Student: The target is a DUF600 domain-containing protein, possibly just one domain of it: MNHFDNEFQKYLAELVETGFEFVNNNSEEVDAVYVIGLIETGYFYKVFYEINGYLVKSHKVNEVSDMQYAISPEIAFAMLNKGNQILGSIEELFKNDGREVPVMFKLVYHPKTDKFNSDFSYDKTFTHDKIKTAQDVYEEWFSQVEKLKS

The starting design is an 85-residue minibinder: PGIEDLTPEQLKQAEKLFLNFSQFGDGPEVRKAALPVVRKELTKRIEEIEDPDVREVARQLLDQYVASGGDPSAINRAFKEARGR

Computed backbone of the complex, before any changes:
């Protein structure tokens, strides 16, 4: 595997690890870690989880958990900032290798089975629209997953 | 200088900064709780900007963001309008 592939796989793992660390890498109750990354004008990194069978956003993990995760505004901010830094590294990696940079990264990690899925796309997700925001893209994906599990 | 006076490269620099920080709000209560942290960090990074035009526009945008209670909608709209010009 060449340098590009090794570095890219490392960054994808770091995006997931950053989200999983927020819930203490708790494979007992965390069924899935969902990560969305956008490289579109800037960086946008958000996560949501399946915990004890419930799909929840990062600020609501303690509503469905057997634990009390440390989710203060400072800790949540640090997670998002770290995710954005990793997206910056991915952008640089692709540009330095002369590759078109993907716009959207959707990653799903299942701690109990160690299964990992990734999906990338190059189409603009929100910048082409007068009203749509990166947050709307995240909300759309959350809703899509929620419907599939219902 | 205003946001409309920025070059495309300057506009990108400012937009990247605000996009990276404005994403924290998943609703009014989360935005309110996060606002002190976001304001503090944004202020720090804005003052580190070397380009004085970008720095001044970023200060203006941060003031608007704070006045809105941490609502990214006005900031997102400002960038979309400037980009369309």
């Amino acid at each position: 595997m060449n340098h590009f592939d090794n570095e890219f796989q490392k960054y994808l793992a770091e995006l997931v690890e950053t989200g999983f660390e927020f819930v203490n890498n708790n494979s007992e109750e965390v069924d899935a870690v969902y990560v969305i990354g956008l490289i579109e004008t800037g960086y946008f990194y958000k996560v949501f989880y399946e915990i004890n069978g419930y799909l929840v956003k990062s600020h609501k993990v303690n509503e469905v958990s057997d634990m009390q995760y440390a989710i203060s505004p400072e800790i949540a901010f640090a997670m998002l900032n770290k995710g954005n830094q990793i997206l910056g590294s991915i952008e640089e990696l692709f540009k330095n290798d002369g590759r078109e940079v993907p716009v959207m990264f959707k990653l799903v990690y299942h701690p109990k089975t160690d299964k990992f899925n990734s999906d990338f796309s190059y189409d603009k997700t929100f910048t082409h629209d007068k009203i749509k925001t990166a947050q709307d893209v995240y909300e759309e994906w959350f809703s899509q997953v929620e419907k599939l599990k219902s | 200088p205003g946001i409309e006076d920025l070059t495309p490269e300057q506009l990108k620099q400012a937009e990247k900064l605000f996009l990276n920080f404005s994403q924290f709000g998943d609703g009014p209560e989360v935005r309110k709780a996060a606002l002190p942290v976001v304001r503090k960090e944004l202020t720090k990074r804005i003052e580190e900007i070397e380009d004085p035009d970008v720095r001044e526009v970023a200060r203006q945008l941060l003031d608007q963001y704070v006045a809105s209670g941490g609502d990214p909608s006005a900031i997102n709209r400002a960038f979309k309008e400037a980009r369309g010009r």

Where do they meet?

Tutor: The binder's first helix lies along target residues Thr41 to Lys46, a loop and strand. The following binder loop and second helix meet the target's His59 and its helix bearing Phe77, while the fourth helix reaches the target loop around Lys130. All structures and binding effects here are computed and would need experiments to confirm them.

Student: What does Leu19Arg do to the binder?

Tutor: Predicted affinity falls. Leu19, in the first helix, rests against target Gly42, Tyr43 and Phe44. Arginine yields no reliable pose, so a mismatch between its charge and this patch is only an inference.

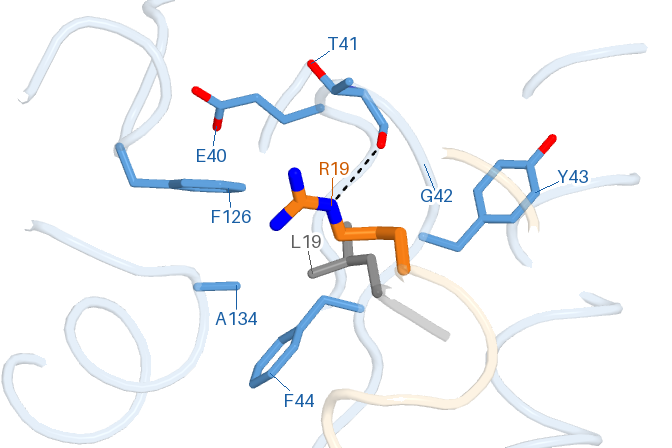
Leu19Arg near target Gly42, Tyr43 and Phe44, with the old side chain gray, the new one orange and target residues blue. The close-ups each come from a single predicted structure, whose polar contacts are dashed; the text follows the consensus of the predictions, so the two can differ.

Student: And Phe24Val+Asp26Trp?

Tutor: This variant is a poorer predicted binder. In the binder loop, Phe24 touches target Pro73, Ala76, Phe77 and Leu80, and Asp26 forms a salt bridge with target Lys46. Losing either ring or charge could matter, but the new pose is uncertain.

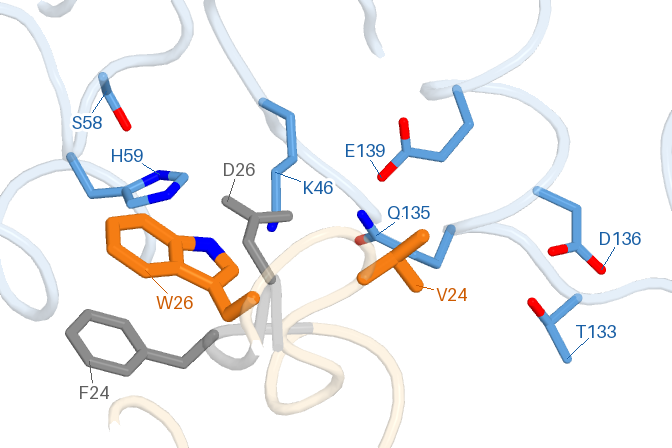
Phe24Val+Asp26Trp laid onto the earlier pose, near target Lys46, His59 and Gln135.

Student: What about Val30Glu+Leu42Phe?

Tutor: Predicted affinity rises sharply, making this the incumbent, the design that edits now build on. Both positions are in the second helix. Glu30 touches target His59 as valine does, perhaps offering a better polar partner. Phe42 reaches target Phe77, whereas leucine has no steady target contact. Aromatic packing plausibly helps, but neither edit can be credited alone.

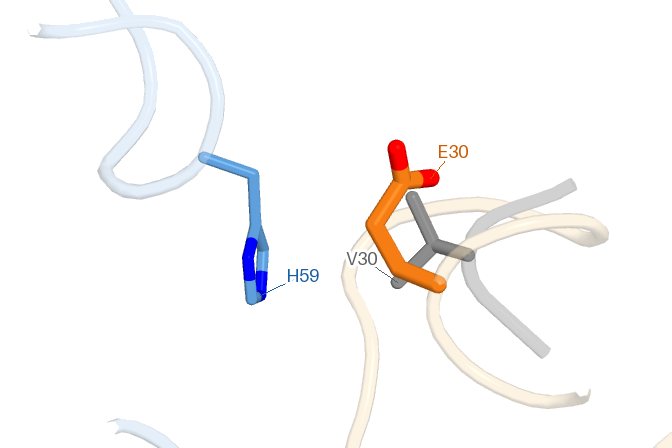
Val30Glu beside target His59.

Student: How does Gln23Ser+Arg45Asn compare?

Tutor: It is predicted to be damaging. Gln23, in the first helix, hydrogen-bonds to the target's Asn84 and the backbone of Tyr43 and Tyr45; Arg45, in the second, bonds to target Asn81. The replacements lose these bonds, probably for lack of reach.

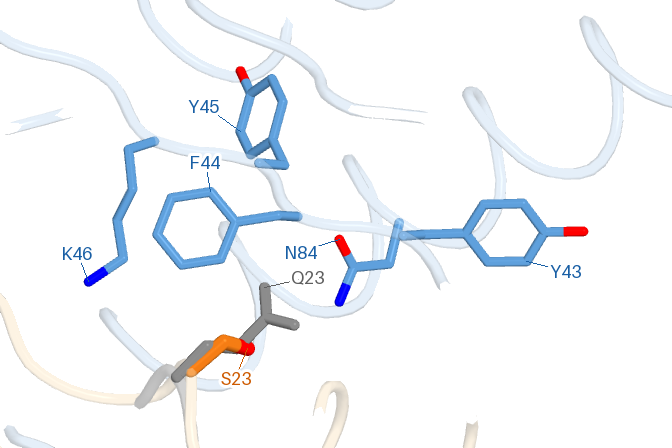
Gln23Ser with target Tyr43, Tyr45 and Asn84.

Student: What happens with Leu19Tyr?

Tutor: Predicted affinity falls. The side chain trades target Gly42 for Thr41 and Phe126, and binder Asn20 loses its hydrogen bond to target Asn84. The ring may fit poorly where leucine sits.

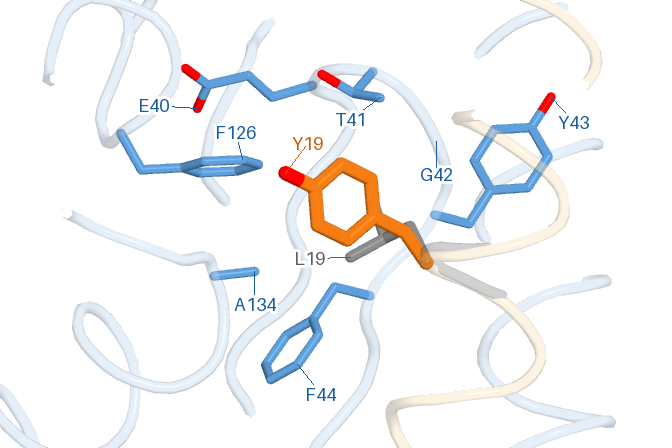
Leu19Tyr among target Thr41, Gly42 and Phe126.

Student: And Glu15Ser+Lys80Leu?

Tutor: That gives a far poorer predicted binder. Lys80, in the fourth helix, hydrogen-bonds to the backbone of target Phe126, Asp129 and Lys132. Leucine has no amino group to offer those carbonyls and touches only target Lys130. In the first helix, Ser15 also gives up most of glutamate's contact with target Thr41, so the cost may be shared.

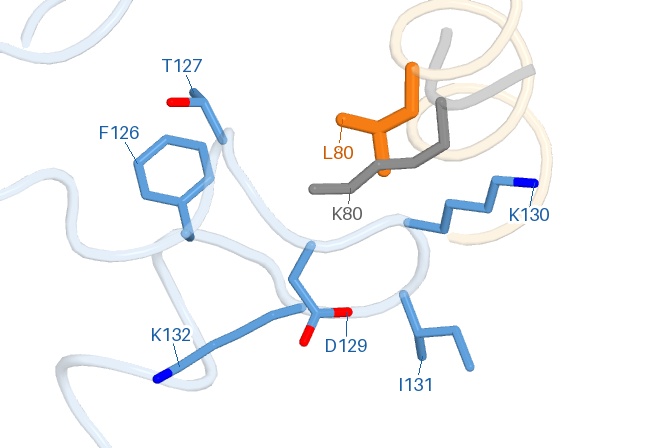
Lys80Leu by target Phe126, Asp129, Lys130 and Lys132.

Student: What of Leu19Arg+Phe24Ile?

Tutor: Predicted affinity falls steeply. The incumbent's Leu19 meets target Gly42, and its Phe24 meets target Phe77 and Leu80. Both contacts may suffer, though there is no dependable pose to show how.

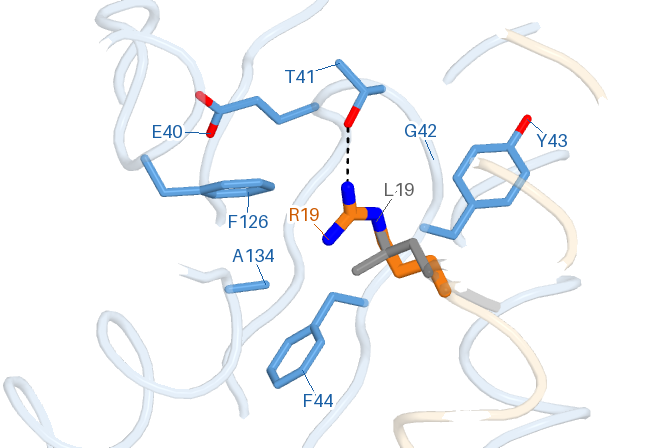
Leu19Arg near target Gly42 and Phe44.

Student: How does Gln23Met fare?

Tutor: It is predicted to be severely damaging. Methionine lies against target Phe44, Tyr45, Leu80 and Asn84 but makes none of glutamine's hydrogen bonds. Since the two are similar in size, the amide appears to be what matters.

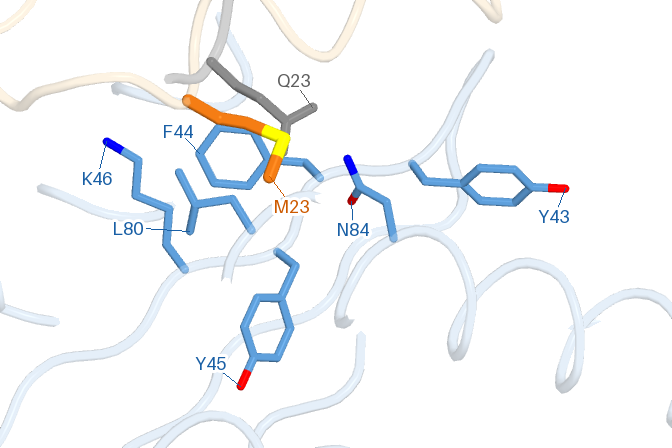
Gln23Met among target Phe44, Tyr45, Leu80 and Asn84.

Student: And Lys16Gln?

Tutor: Predicted affinity falls sharply. Lys16, in the first helix, stretches across target Thr41, Gly42 and Tyr43. Glutamine keeps only Tyr43 and bonds to its backbone, while binder Gln23 loses its bonds to that backbone and to target Asn84. The new bond may come at the expense of better ones.

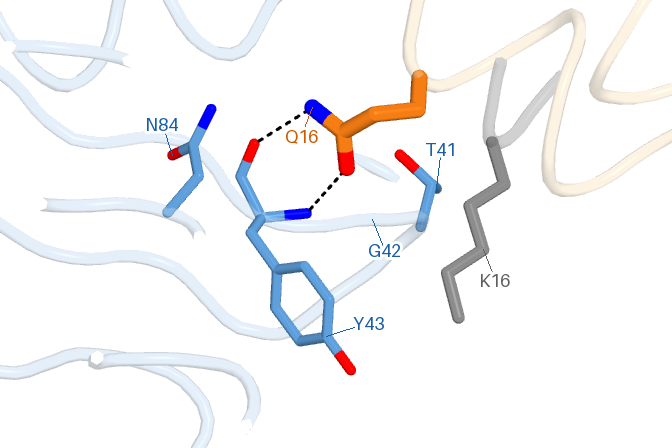
Lys16Gln alongside target Thr41, Gly42 and Tyr43.

Student: What does Glu15Asp do?

Tutor: It is predicted to be advantageous and joins the incumbent. Both acids rest against target Thr41. The shorter one may sit more comfortably, but the contacts do not explain the gain.

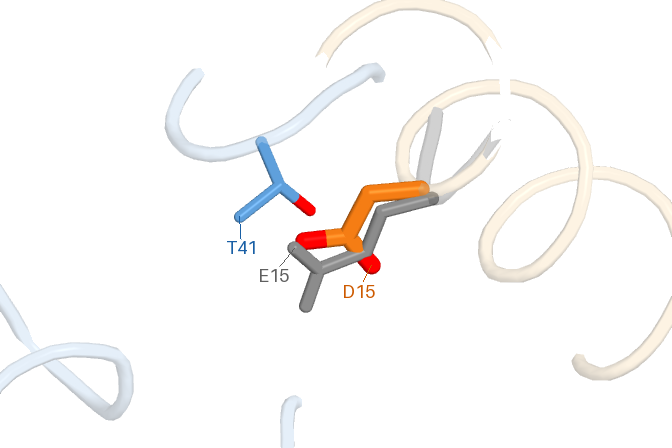
Glu15Asp beside target Thr41.

Student: What about Leu19Ser+Phe24Val?

Tutor: This is a much poorer predicted binder. Ser19 exchanges leucine's packing against target Gly42 and Phe44 for a hydrogen bond to the target's Tyr43 backbone. Val24 retains target Phe77 but misses Leu80. Lost hydrophobic coverage is a likely cause.

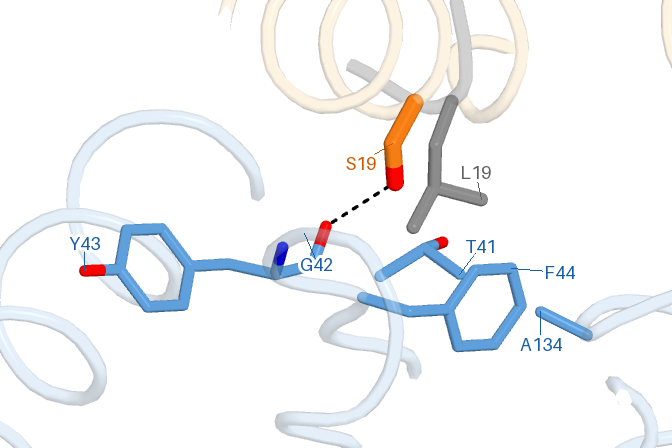
Leu19Ser with target Gly42, Tyr43 and Phe44.

Student: And Pro52Glu?

Tutor: The edit is predicted to be tolerated, with little change, and the incumbent keeps proline. Neither residue at this third-helix position makes lasting contact with the target.

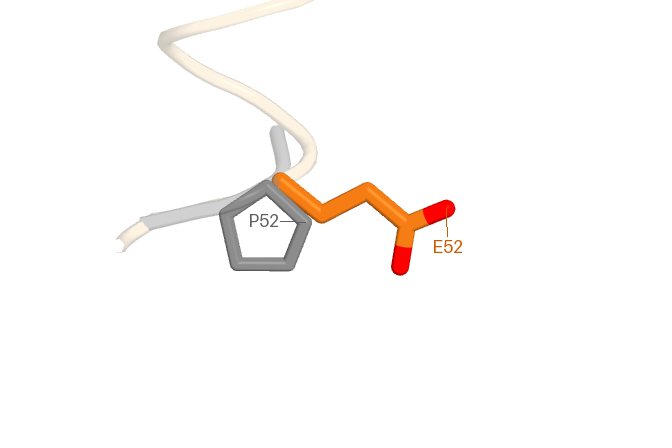
Pro52Glu, with no target residue close enough to draw.

Student: How does Gln23Val compare?

Tutor: Predicted affinity falls a long way. Valine only grazes target Leu80, giving up Phe44 and the hydrogen bonds to Tyr43, Lys46 and Asn84 on the target. A short nonpolar branch seems unable to hold this strand.

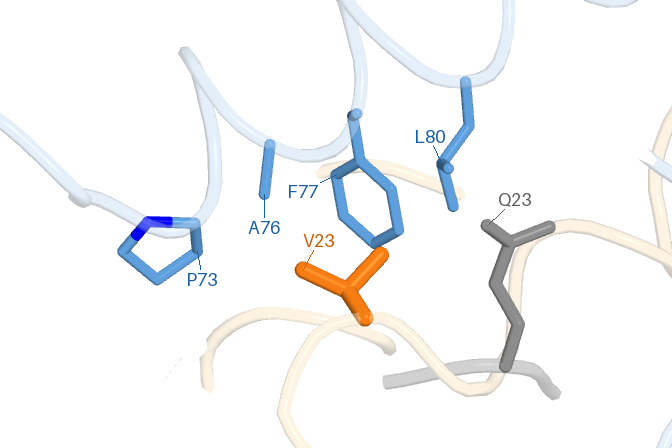
Gln23Val near target Phe77 and Leu80, with the old binder laid onto the new pose.

Student: What happens with Lys16Gln+Gln23Arg?

Tutor: The pair is predicted to be strongly damaging. Arg23 still hydrogen-bonds to the target's strand and Asn84, but Gln16 loses target Gly42, and binder Asp26 loses its bonds to target Gln135 and Tyr138. Lys16Gln is costly alone, so arginine's share is unclear.

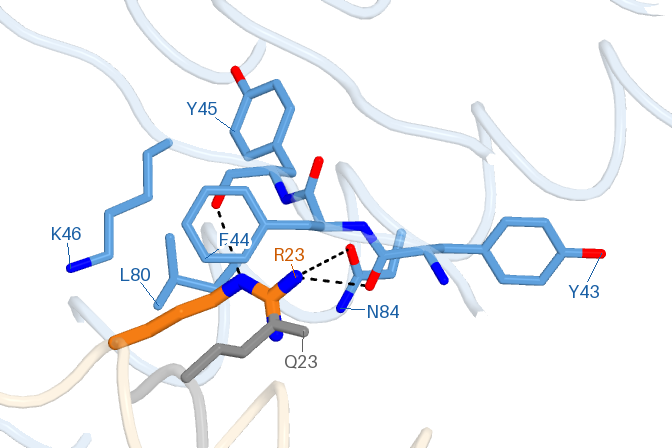
Gln23Arg among target Tyr43, Tyr45 and Asn84.

Student: And Lys16Ser+Ala34Leu?

Tutor: Predicted affinity falls heavily. Ser16 leaves target Gly42 and bonds to target Tyr43 and Asn84, the pose shifts, and binder Gln23 loses both those partners. This resembles the apparent competition with Gln16. In the second helix, position 34 merely brushes target Pro73 either way.

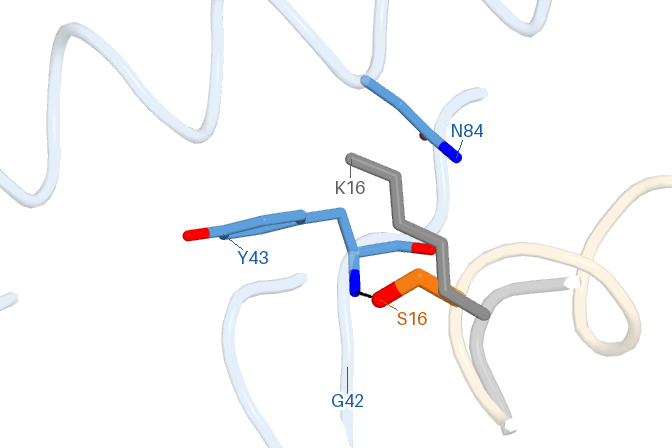
Lys16Ser near target Gly42, Tyr43 and Asn84, with the old binder laid onto the new pose.

Student: What of Gln23Phe?

Tutor: It makes a far poorer predicted binder. The ring leans on target Lys46 and Leu80, and glutamine's hydrogen bonds disappear. Extra bulk apparently cannot replace them.

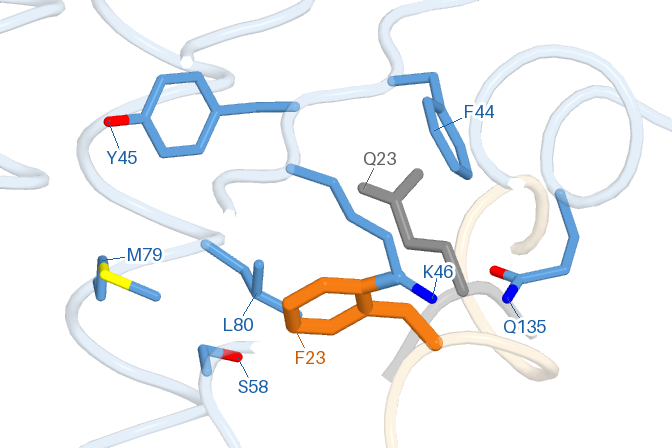
Gln23Phe by target Lys46 and Leu80.

Student: How does Lys16Ser+Phe24Val fare?

Tutor: It is predicted to be very damaging. Ser16 again gains bonds to target Tyr43 and Asn84 while leaving Gly42, Val24 loses target Leu80, and binder Asp26 parts from target Tyr138. The new bonds seem not to repay the lost packing.

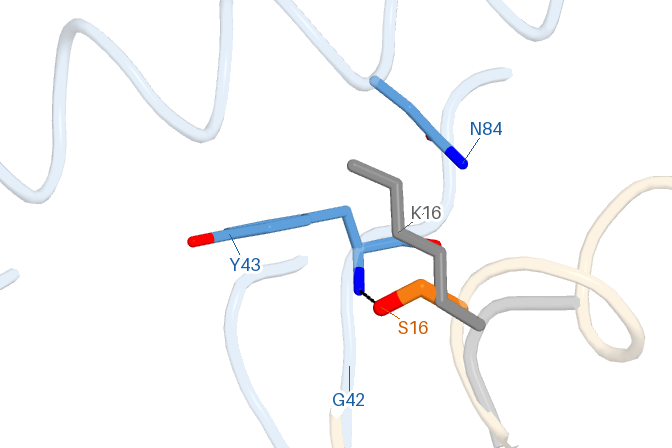
Lys16Ser with target Gly42, Tyr43 and Asn84, the old binder overlaid on the new pose.

Student: And Asp15Glu+Thr43Ser?

Tutor: Predicted affinity falls. Position 15 still touches target Thr41, and binder position 43, in the second helix, has no steady target contact either way, so the contacts give no reason. The result fits the earlier preference for aspartate, though Thr43Ser may contribute.

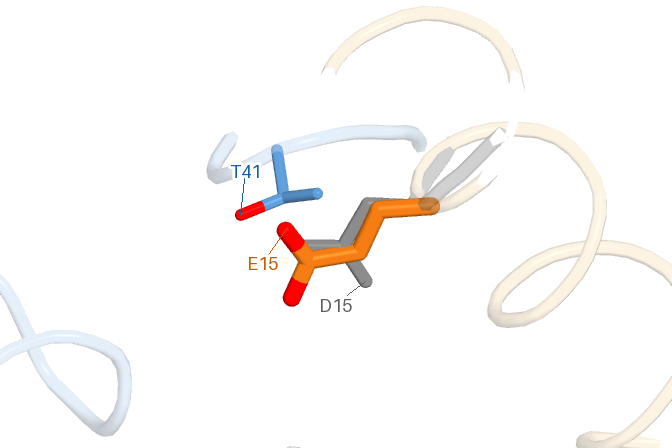
Asp15Glu beside target Thr41.

Student: What does Leu19Lys do?

Tutor: Predicted affinity falls sharply. Lysine contacts target Thr41 instead of Gly42 and Phe44, and binder Phe24 loses target Leu80. As with arginine, a long charged side chain seems ill suited to leucine's patch.

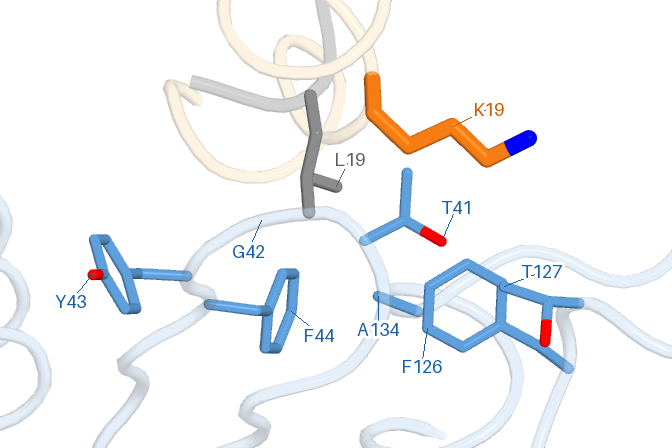
Leu19Lys among target Thr41, Gly42 and Phe44.

Student: Which design is best overall?

Tutor: The incumbent carrying Glu15Asp+Val30Glu+Leu42Phe, a far better predicted binder than the start, with a confidently modelled interface: PGIEDLTPEQLKQADKLFLNFSQFGDGPEERKAALPVVRKEFTKRIEEIEDPDVREVARQLLDQYVASGGDPSAINRAFKEARGR

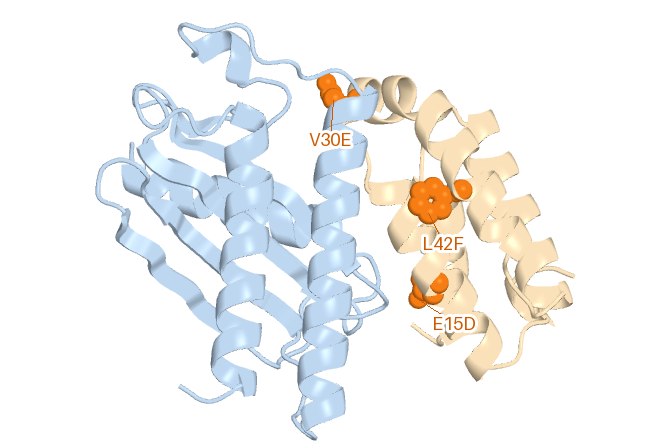
The final complex, with the target pale blue, the binder pale orange and the Glu15Asp+Val30Glu+Leu42Phe side chains as orange spheres.

Student: So what does this target want from a binder?

Tutor: Along the target's Thr41 to Lys46 stretch, the predictions favor a binder with a short acid at 15, a long lysine at 16, an aliphatic leucine at 19 and a glutamine at 23, whose amide links the target's strand backbone and Asn84. Around target Phe77 they favor hydrophobic packing from binder Phe24, Val37, Val38 and Phe42, although the gain with Phe42 is inseparable from Glu30 beside target His59.

They also favor keeping binder Asp26 against target Lys46, Arg45 against target Asn81, and Lys80 against the target's loop backbone. The evidence for these three, as for Phe24, comes only from paired edits.

The predictions argue against nonpolar residues at binder position 23, positive charge or tyrosine at 19, shorter polar residues at 16 and, less certainly, smaller side chains at 24. A new hydrogen bond appears to be a poor trade when it displaces existing packing or the bonds of Gln23.